Designing an antibody Fv against a bacterial HxlR-family regulator

The target is a bacterial transcriptional regulator of the HxlR family: MSTKNLYDGSCRIINSLNIISGKWKLPILCKLSPGNIRYNELKRQVRGITNIMLTRSLQELASHGLVVRIQHSNIPPHVEYGLTEHGKKLIPALDALKKWGEEQADFEQHEIKGYK

The starting design pairs heavy and light variable domains: VH: QVQLPESGPRLVKPSETLSLTCSVSGELTYTDNDELTWIRQHPGKGLEWIGNIFPDGYTEYSPSLKTRLTISIDTSKNQFYLRLNSATAADTAVYYCARFGYTLDDGNNSLHIDMVWGQGTTVTVSS VL: DIVMTQSPLSLPVTPGEPASISCRSSQSLDEDAGINALDWYLQKPGQSPQLLIYLVSNRASGVPDRFSGSGSGTYFTLKISRVEAEDVGVYYCMQNFQAPLTFGQGTKVEIK

The predicted pose of the binder on its target:
């Protein structure tokens, strides 16, 4: 089976998932959904992320137009991050996928442990 | 250019508190990305991350030290501090402070890392 | 905690020859799109550690181009294309992917 012919670059779902894939990008997007947030508070909420990974992940999300960096002042620096209007459109799709994932976990639990 | 001298008592008695000060020779930056870090190096061994603090006071601690560890900052003095309670001989090490800065260029997708280490100070925990 | 394991722990070298140090992590350091948070440090004798390489392959400011890094996932390599006398010291890999930050045991590079 040739994956090149079956899964060419025209699949919008695959291309969309490639933009947000990885360990850190989805948690970041979820934590930005309620509103703009300072870097250190975002780092606090994304448990276990390192500075370099948070900074790099925010850079990647911004380069795709999903996240915006808002600098209020330079001295002292006051910076927030938030979802763009385009980025906010992704959140309902992620919520739908999360709900399906919970149903899948329940299905697997019953398939394994539902018989006594 | 930026220097991070460490200071504090070099000899600490067991069960007492190990306390160190890191002085930053330039004004501390207040970017959200600045990371002020303590790292130690045990005799004849490798490096161990202790924890860090950001200019707004947010801290992260190594899980192995968390119950005994406090890191704090005084931006008016350009200093940040390490306190490690209930010292034991296992805490004997060279202690380094470091400043890690991560900057995104708005007009470019370039990541810039500004990283400076102090010279280190040896702390011995001995009766 | 992500455990970092270096090999070799001691590396005697002859100036002008290549050298290679490997670093293995107990978990993948790969953020999608090939970004791997693996850094390399050098501690020269009597000095503080200094950053050589960040994110696998990016040389820090002032680091000569004879130093190069490669790898992904759980296996990473630092190469020195032609070792010079000033390159002696202890080399550390460090994962910067998730807290707590962890270092390899170190590789002591010394002249034969």

All structures and outcomes here are computed, not measured in a laboratory. Antibody residues carry H: (heavy) or L: (light) and are numbered sequentially along each chain; unprefixed residues are the target's.

At the start, both chains meet the target's helix running from Asn51 to Glu60. The heavy loops also cover Arg38 to Arg44, while the light loops cover Ser21 to Trp24 and reach Gly48 and Thr50. Each round edits the current lead and is compared with it.

1. L:Glu31 in CDR-L1 hydrogen-bonds to the backbone of Lys23 and Trp24, and L:Asn96 in CDR-L3 touches Thr50 and Ile52. Would L:Glu31→Tyr with L:Asn96→Val bind less well? Prediction: no, about as well, so the lead stays. The tyrosine bonds to Arg56 and, backbone to backbone, to Lys23, perhaps offsetting the lost Trp24 bond. The valine keeps both contacts.

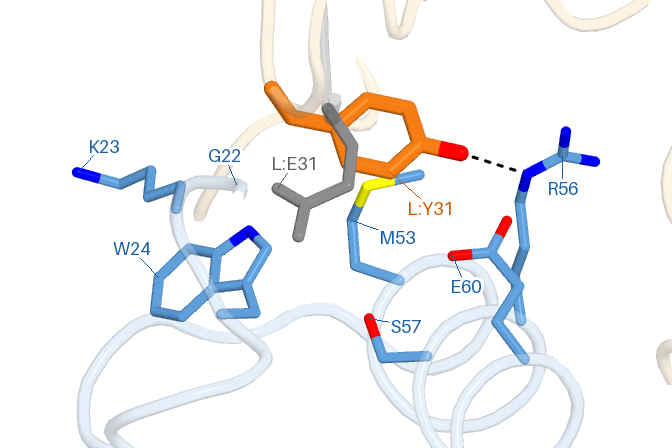
L:Glu31→Tyr near Lys23, Trp24 and Arg56, with the old side chain gray, the new orange and target residues blue. Here and below, any dashes link polar atoms that lie close in one sampled model; only those that persist from model to model count as bonds in the text.

2. H:Tyr30 grazes Pro77, H:Tyr102 in CDR-H3 meets Asn51 and Ile52, L:Phe97 lies against Lys23, Trp24 and Met53, and L:Gln98 hydrogen-bonds to Lys23. How do H:Tyr30→Thr, H:Tyr102→Trp, L:Phe97→Met and L:Gln98→Arg compare? Prediction: they probably underperform the lead by far. The tryptophan adds Thr55, but the methionine keeps only Met53, and the arginine puts positive charge beside Lys23. Lost packing and repulsion plausibly both contribute.

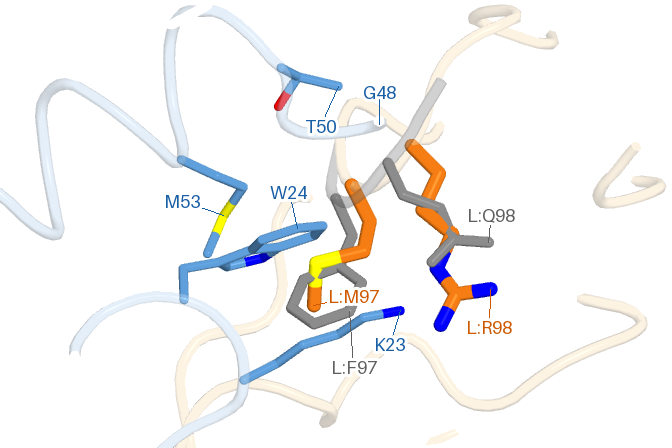
L:Phe97→Met and L:Gln98→Arg near Lys23, Trp24 and Met53.

3. H:Asp32 in CDR-H1 forms a salt bridge with Arg38, and L:Leu101 brushes Thr50. Would binding suffer with H:Asp32→His and L:Leu101→Pro, plus H:Tyr102→Asp and L:Phe97→Ile at the aromatic contacts just described? Prediction: yes, severely. No reliable pose emerges, though removing a charge pair and two rings may explain the drop.

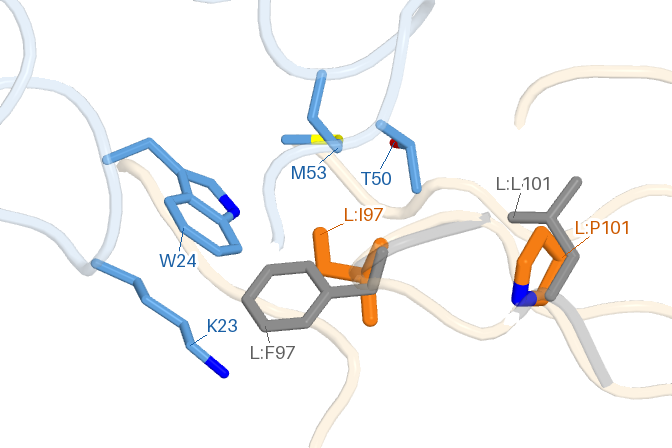
L:Phe97→Ile and L:Leu101→Pro near Trp24, Thr50 and Met53.

4. H:Tyr30 sits at the fringe by Pro77, whereas L:Asn96 lies against Ile52. Would H:Tyr30→Val with L:Asn96→Trp tighten or loosen the grip? Prediction: loosen it greatly. The model cannot place this variant with confidence. Since valine is tolerated at L:96, tryptophan may simply be too large.

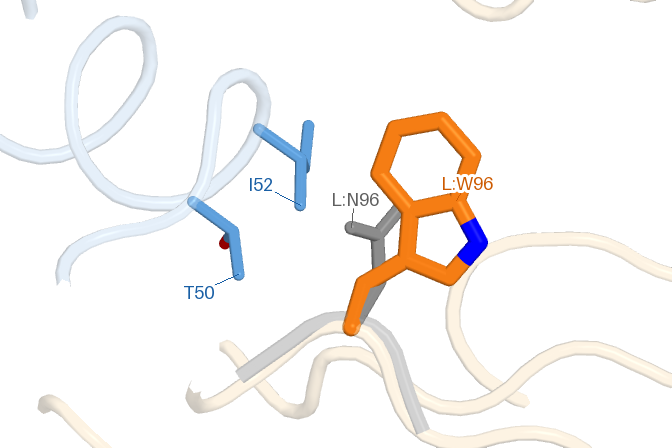
L:Asn96→Trp near Thr50 and Ile52.

5. H:Asn33 rests on Tyr39 and makes a backbone hydrogen bond to Asn51; H:Pro55 in CDR-H2 has no lasting contact. In which direction do H:Asn33→Tyr and H:Pro55→Val push binding? Prediction: upward, and both enter the lead. The tyrosine keeps those contacts and adds a hydrogen bond to Arg69, suggesting that its longer reach helps. The valine stays clear of the target but could act indirectly.

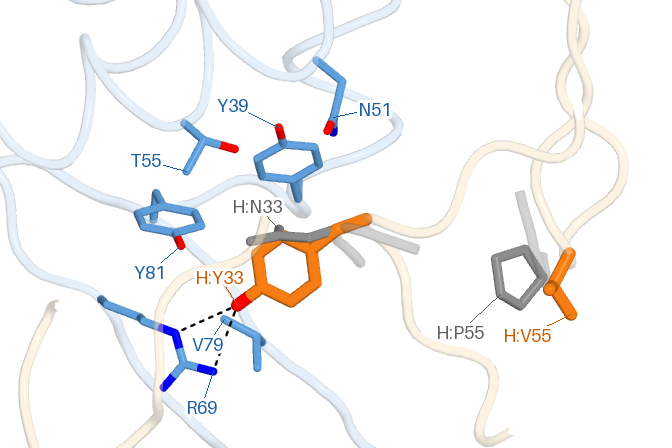
H:Asn33→Tyr and H:Pro55→Val with Tyr39, Asn51 and Arg69.

6. H:Asp32 pairs with Arg38, H:Asn109 bonds through its backbone to Gln59, L:Glu31 holds the backbone from Lys23 to Lys25, and L:Asp32 touches Ser21. Would H:Asp32→Tyr, H:Asn109→Leu, L:Glu31→Leu and L:Asp32→Gln bind less well? Prediction: yes, less well. Despite added packing and a bond to Ser21, the Arg38 salt bridge becomes a hydrogen bond and L:31 loses its bonds to the backbone. These polar losses may outweigh the gains.

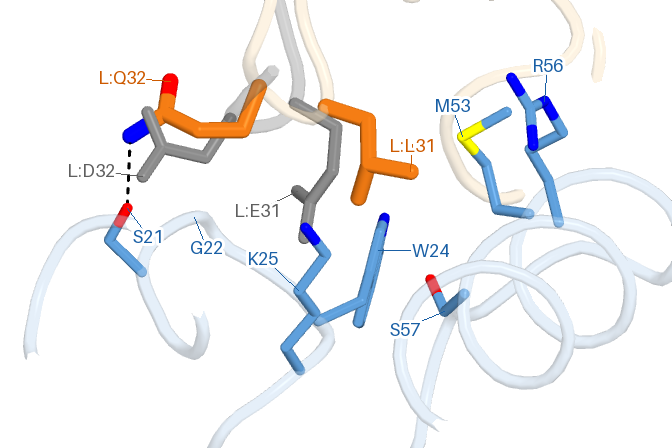
L:Glu31→Leu and L:Asp32→Gln near Ser21, Trp24 and Met53.

7. H:Tyr58 leans on Arg44 and H:Leu111 on Ile52, while L:Glu31 and L:Gln98 both bond to Lys23. How do H:Tyr58→Ser, H:Leu111→Asp, L:Glu31→Trp and L:Gln98→Tyr fare? Prediction: they probably fall far short of the lead. The serine bonds to Arg44 and the tryptophan to Ser57, but both Lys23 bonds disappear. The aspartate abandons Ile52, likely a poor partner for a charged group.

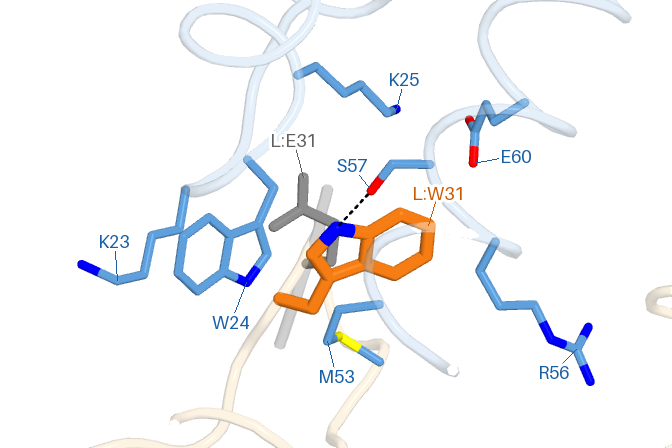
L:Glu31→Trp near Trp24, Met53, Arg56 and Ser57.

8. L:Asp32 touches Ser21, and L:Leu55 in CDR-L2 touches Ile52 and Arg56. Would binding suffer with L:Asp32→Ile and L:Leu55→Phe? Prediction: yes, it would. Both keep their contacts and the phenylalanine adds Met53, so the contacts leave this decline largely unexplained.

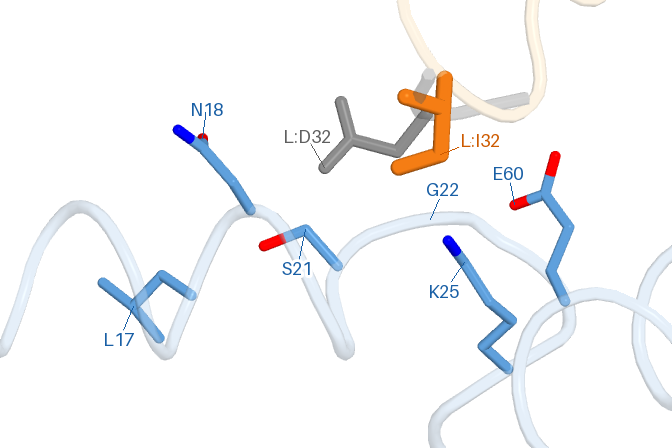
L:Asp32→Ile near Ser21, Lys25 and Glu60.

9. H:Gly101 skims Asn51, H:Leu104 covers Thr55 and Gln59, L:Glu31 holds the Lys23 loop, and L:Leu55 spans Ile52 and Arg56. Would H:Gly101→Tyr, H:Leu104→Phe, L:Glu31→Met and L:Leu55→Ile tighten or loosen the grip? Prediction: loosen it sharply. The methionine makes no hydrogen bonds and the isoleucine loses Arg56. The tyrosine finds no stable partner and may distort CDR-H3.

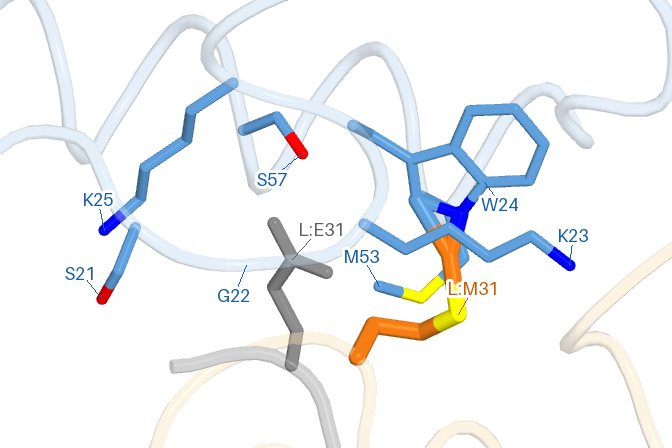
L:Glu31→Met near Lys23, Trp24 and Met53.

10. L:Asp32 lies by Ser21, and L:Gln98 engages Lys23 and Trp24. Which way do L:Asp32→Gln and L:Gln98→Pro push binding? Prediction: steeply downward, with no trustworthy pose. Proline cannot replace the glutamine's side-chain bonding and might bend CDR-L3, though neither edit is tried alone.

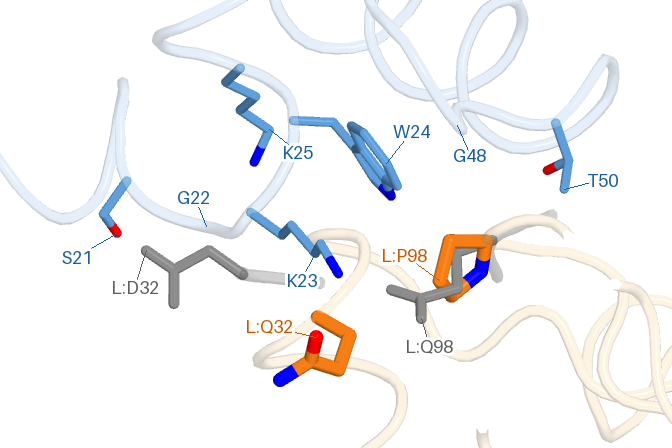
L:Asp32→Gln and L:Gln98→Pro laid onto the earlier design's pose, near Ser21, Lys23 and Trp24.

11. H:Tyr102 contacts Asn51, Ile52 and Thr55, while L:Ile35 touches only Arg56. Would H:Tyr102→Leu with L:Ile35→Phe bind less well? Prediction: no, it would bind better, and both edits are kept. The leucine nestles against Ile52 and Thr55, and the phenylalanine spreads across Ile52, Met53 and Arg56. Better nonpolar coverage of this helix may outweigh lost backbone bonds and a lost salt bridge to Arg69.

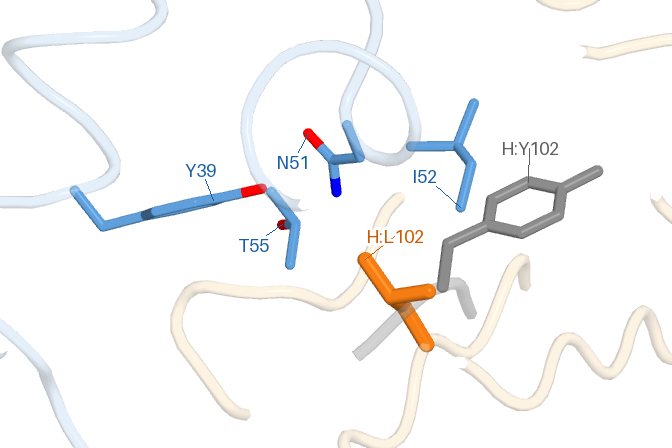
H:Tyr102→Leu near Asn51, Ile52 and Thr55.

12. H:Phe54 rests on Lys43, and L:Phe35 covers Ile52, Met53 and Arg56. How do H:Phe54→His and L:Phe35→Tyr compare? Prediction: they probably match the lead, which stands. The histidine bonds to Asn40 and Lys43, while the tyrosine trades Ile52 and Met53 for Glu60. Gains and losses may cancel.

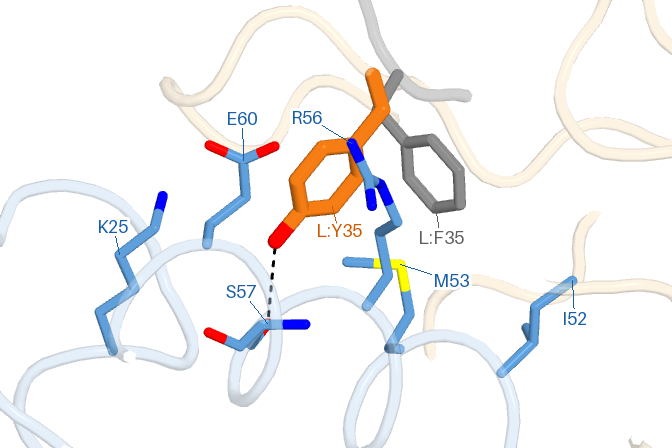
L:Phe35→Tyr near Met53, Arg56 and Glu60.

13. L:Asp32 now pairs with Lys25 and Arg56 but sits near the like-charged Glu60. L:Ala37 grazes Ile52 and Met53, L:Gln98 bonds to Lys23, and L:Ala99 meets Gly48. Would binding suffer with L:Asp32→Ser, L:Ala37→Gly, L:Gln98→Glu and L:Ala99→Leu? Prediction: no, it would improve, and all four are carried forward. The serine bonds to Lys25 and Glu60, the glutamate forms a salt bridge with Lys23, and the leucine adds Thr50; the glycine hardly makes contact. Better charge matching is a plausible shared cause.

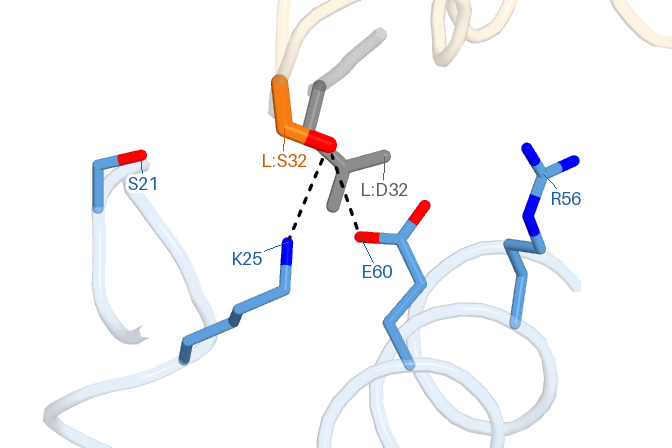
L:Asp32→Ser near Lys25, Arg56 and Glu60.

14. H:Gly57 has no lasting contact, and H:Ser110 bonds through its backbone to Gln59. Would H:Gly57→Asp with H:Ser110→Thr tighten or loosen the grip? Prediction: likely neither, so the lead is unchanged. The aspartate stays away and the threonine only brushes Gln59, suggesting that bond is dispensable.

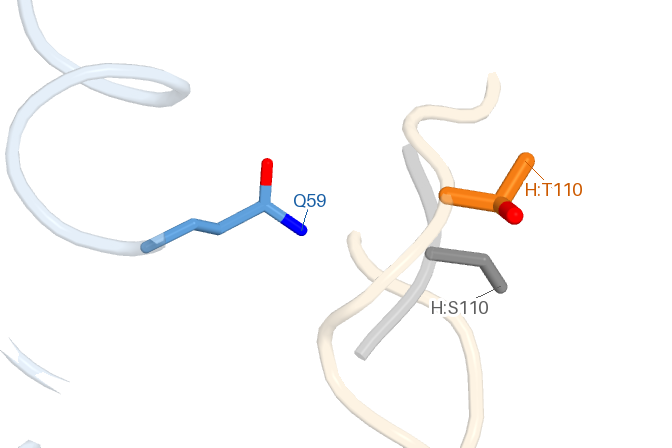
H:Ser110→Thr near Gln59.

The best design comes from round 13 and is predicted to bind far better than the start: VH: QVQLPESGPRLVKPSETLSLTCSVSGELTYTDYDELTWIRQHPGKGLEWIGNIFVDGYTEYSPSLKTRLTISIDTSKNQFYLRLNSATAADTAVYYCARFGLTLDDGNNSLHIDMVWGQGTTVTVSS VL: DIVMTQSPLSLPVTPGEPASISCRSSQSLDESAGFNGLDWYLQKPGQSPQLLIYLVSNRASGVPDRFSGSGSGTYFTLKISRVEAEDVGVYYCMQNFELPLTFGQGTKVEIK

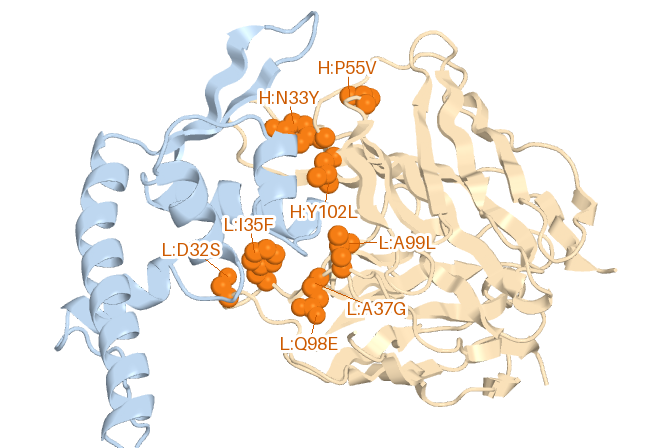
The final complex, target pale blue and binder pale orange, with side chains that differ from the start as orange spheres.

What does this target want? Since edits come in groups, single preferences are inferences. The predictions favor acidic partners for its basic residues: H:Asp32 for Arg38, H:Glu60 for Lys43, and L:Glu98 for Lys23. They favor hydrogen bonding from L:31 to the Lys23 loop, by glutamate or possibly tyrosine, and a small, neutral, polar L:32 between Lys25 and Glu60. Along the Ile52 helix they favor leucines at H:102, H:111 and L:55 and an aromatic ring at L:35, with L:Phe97 against Trp24, L:Leu99 against Thr50 and H:Tyr33 reaching Arg69. They argue against positive charge beside Lys23, an acid facing Ile52, great bulk at L:96, losing the ring at L:97, and new prolines in CDR-L3.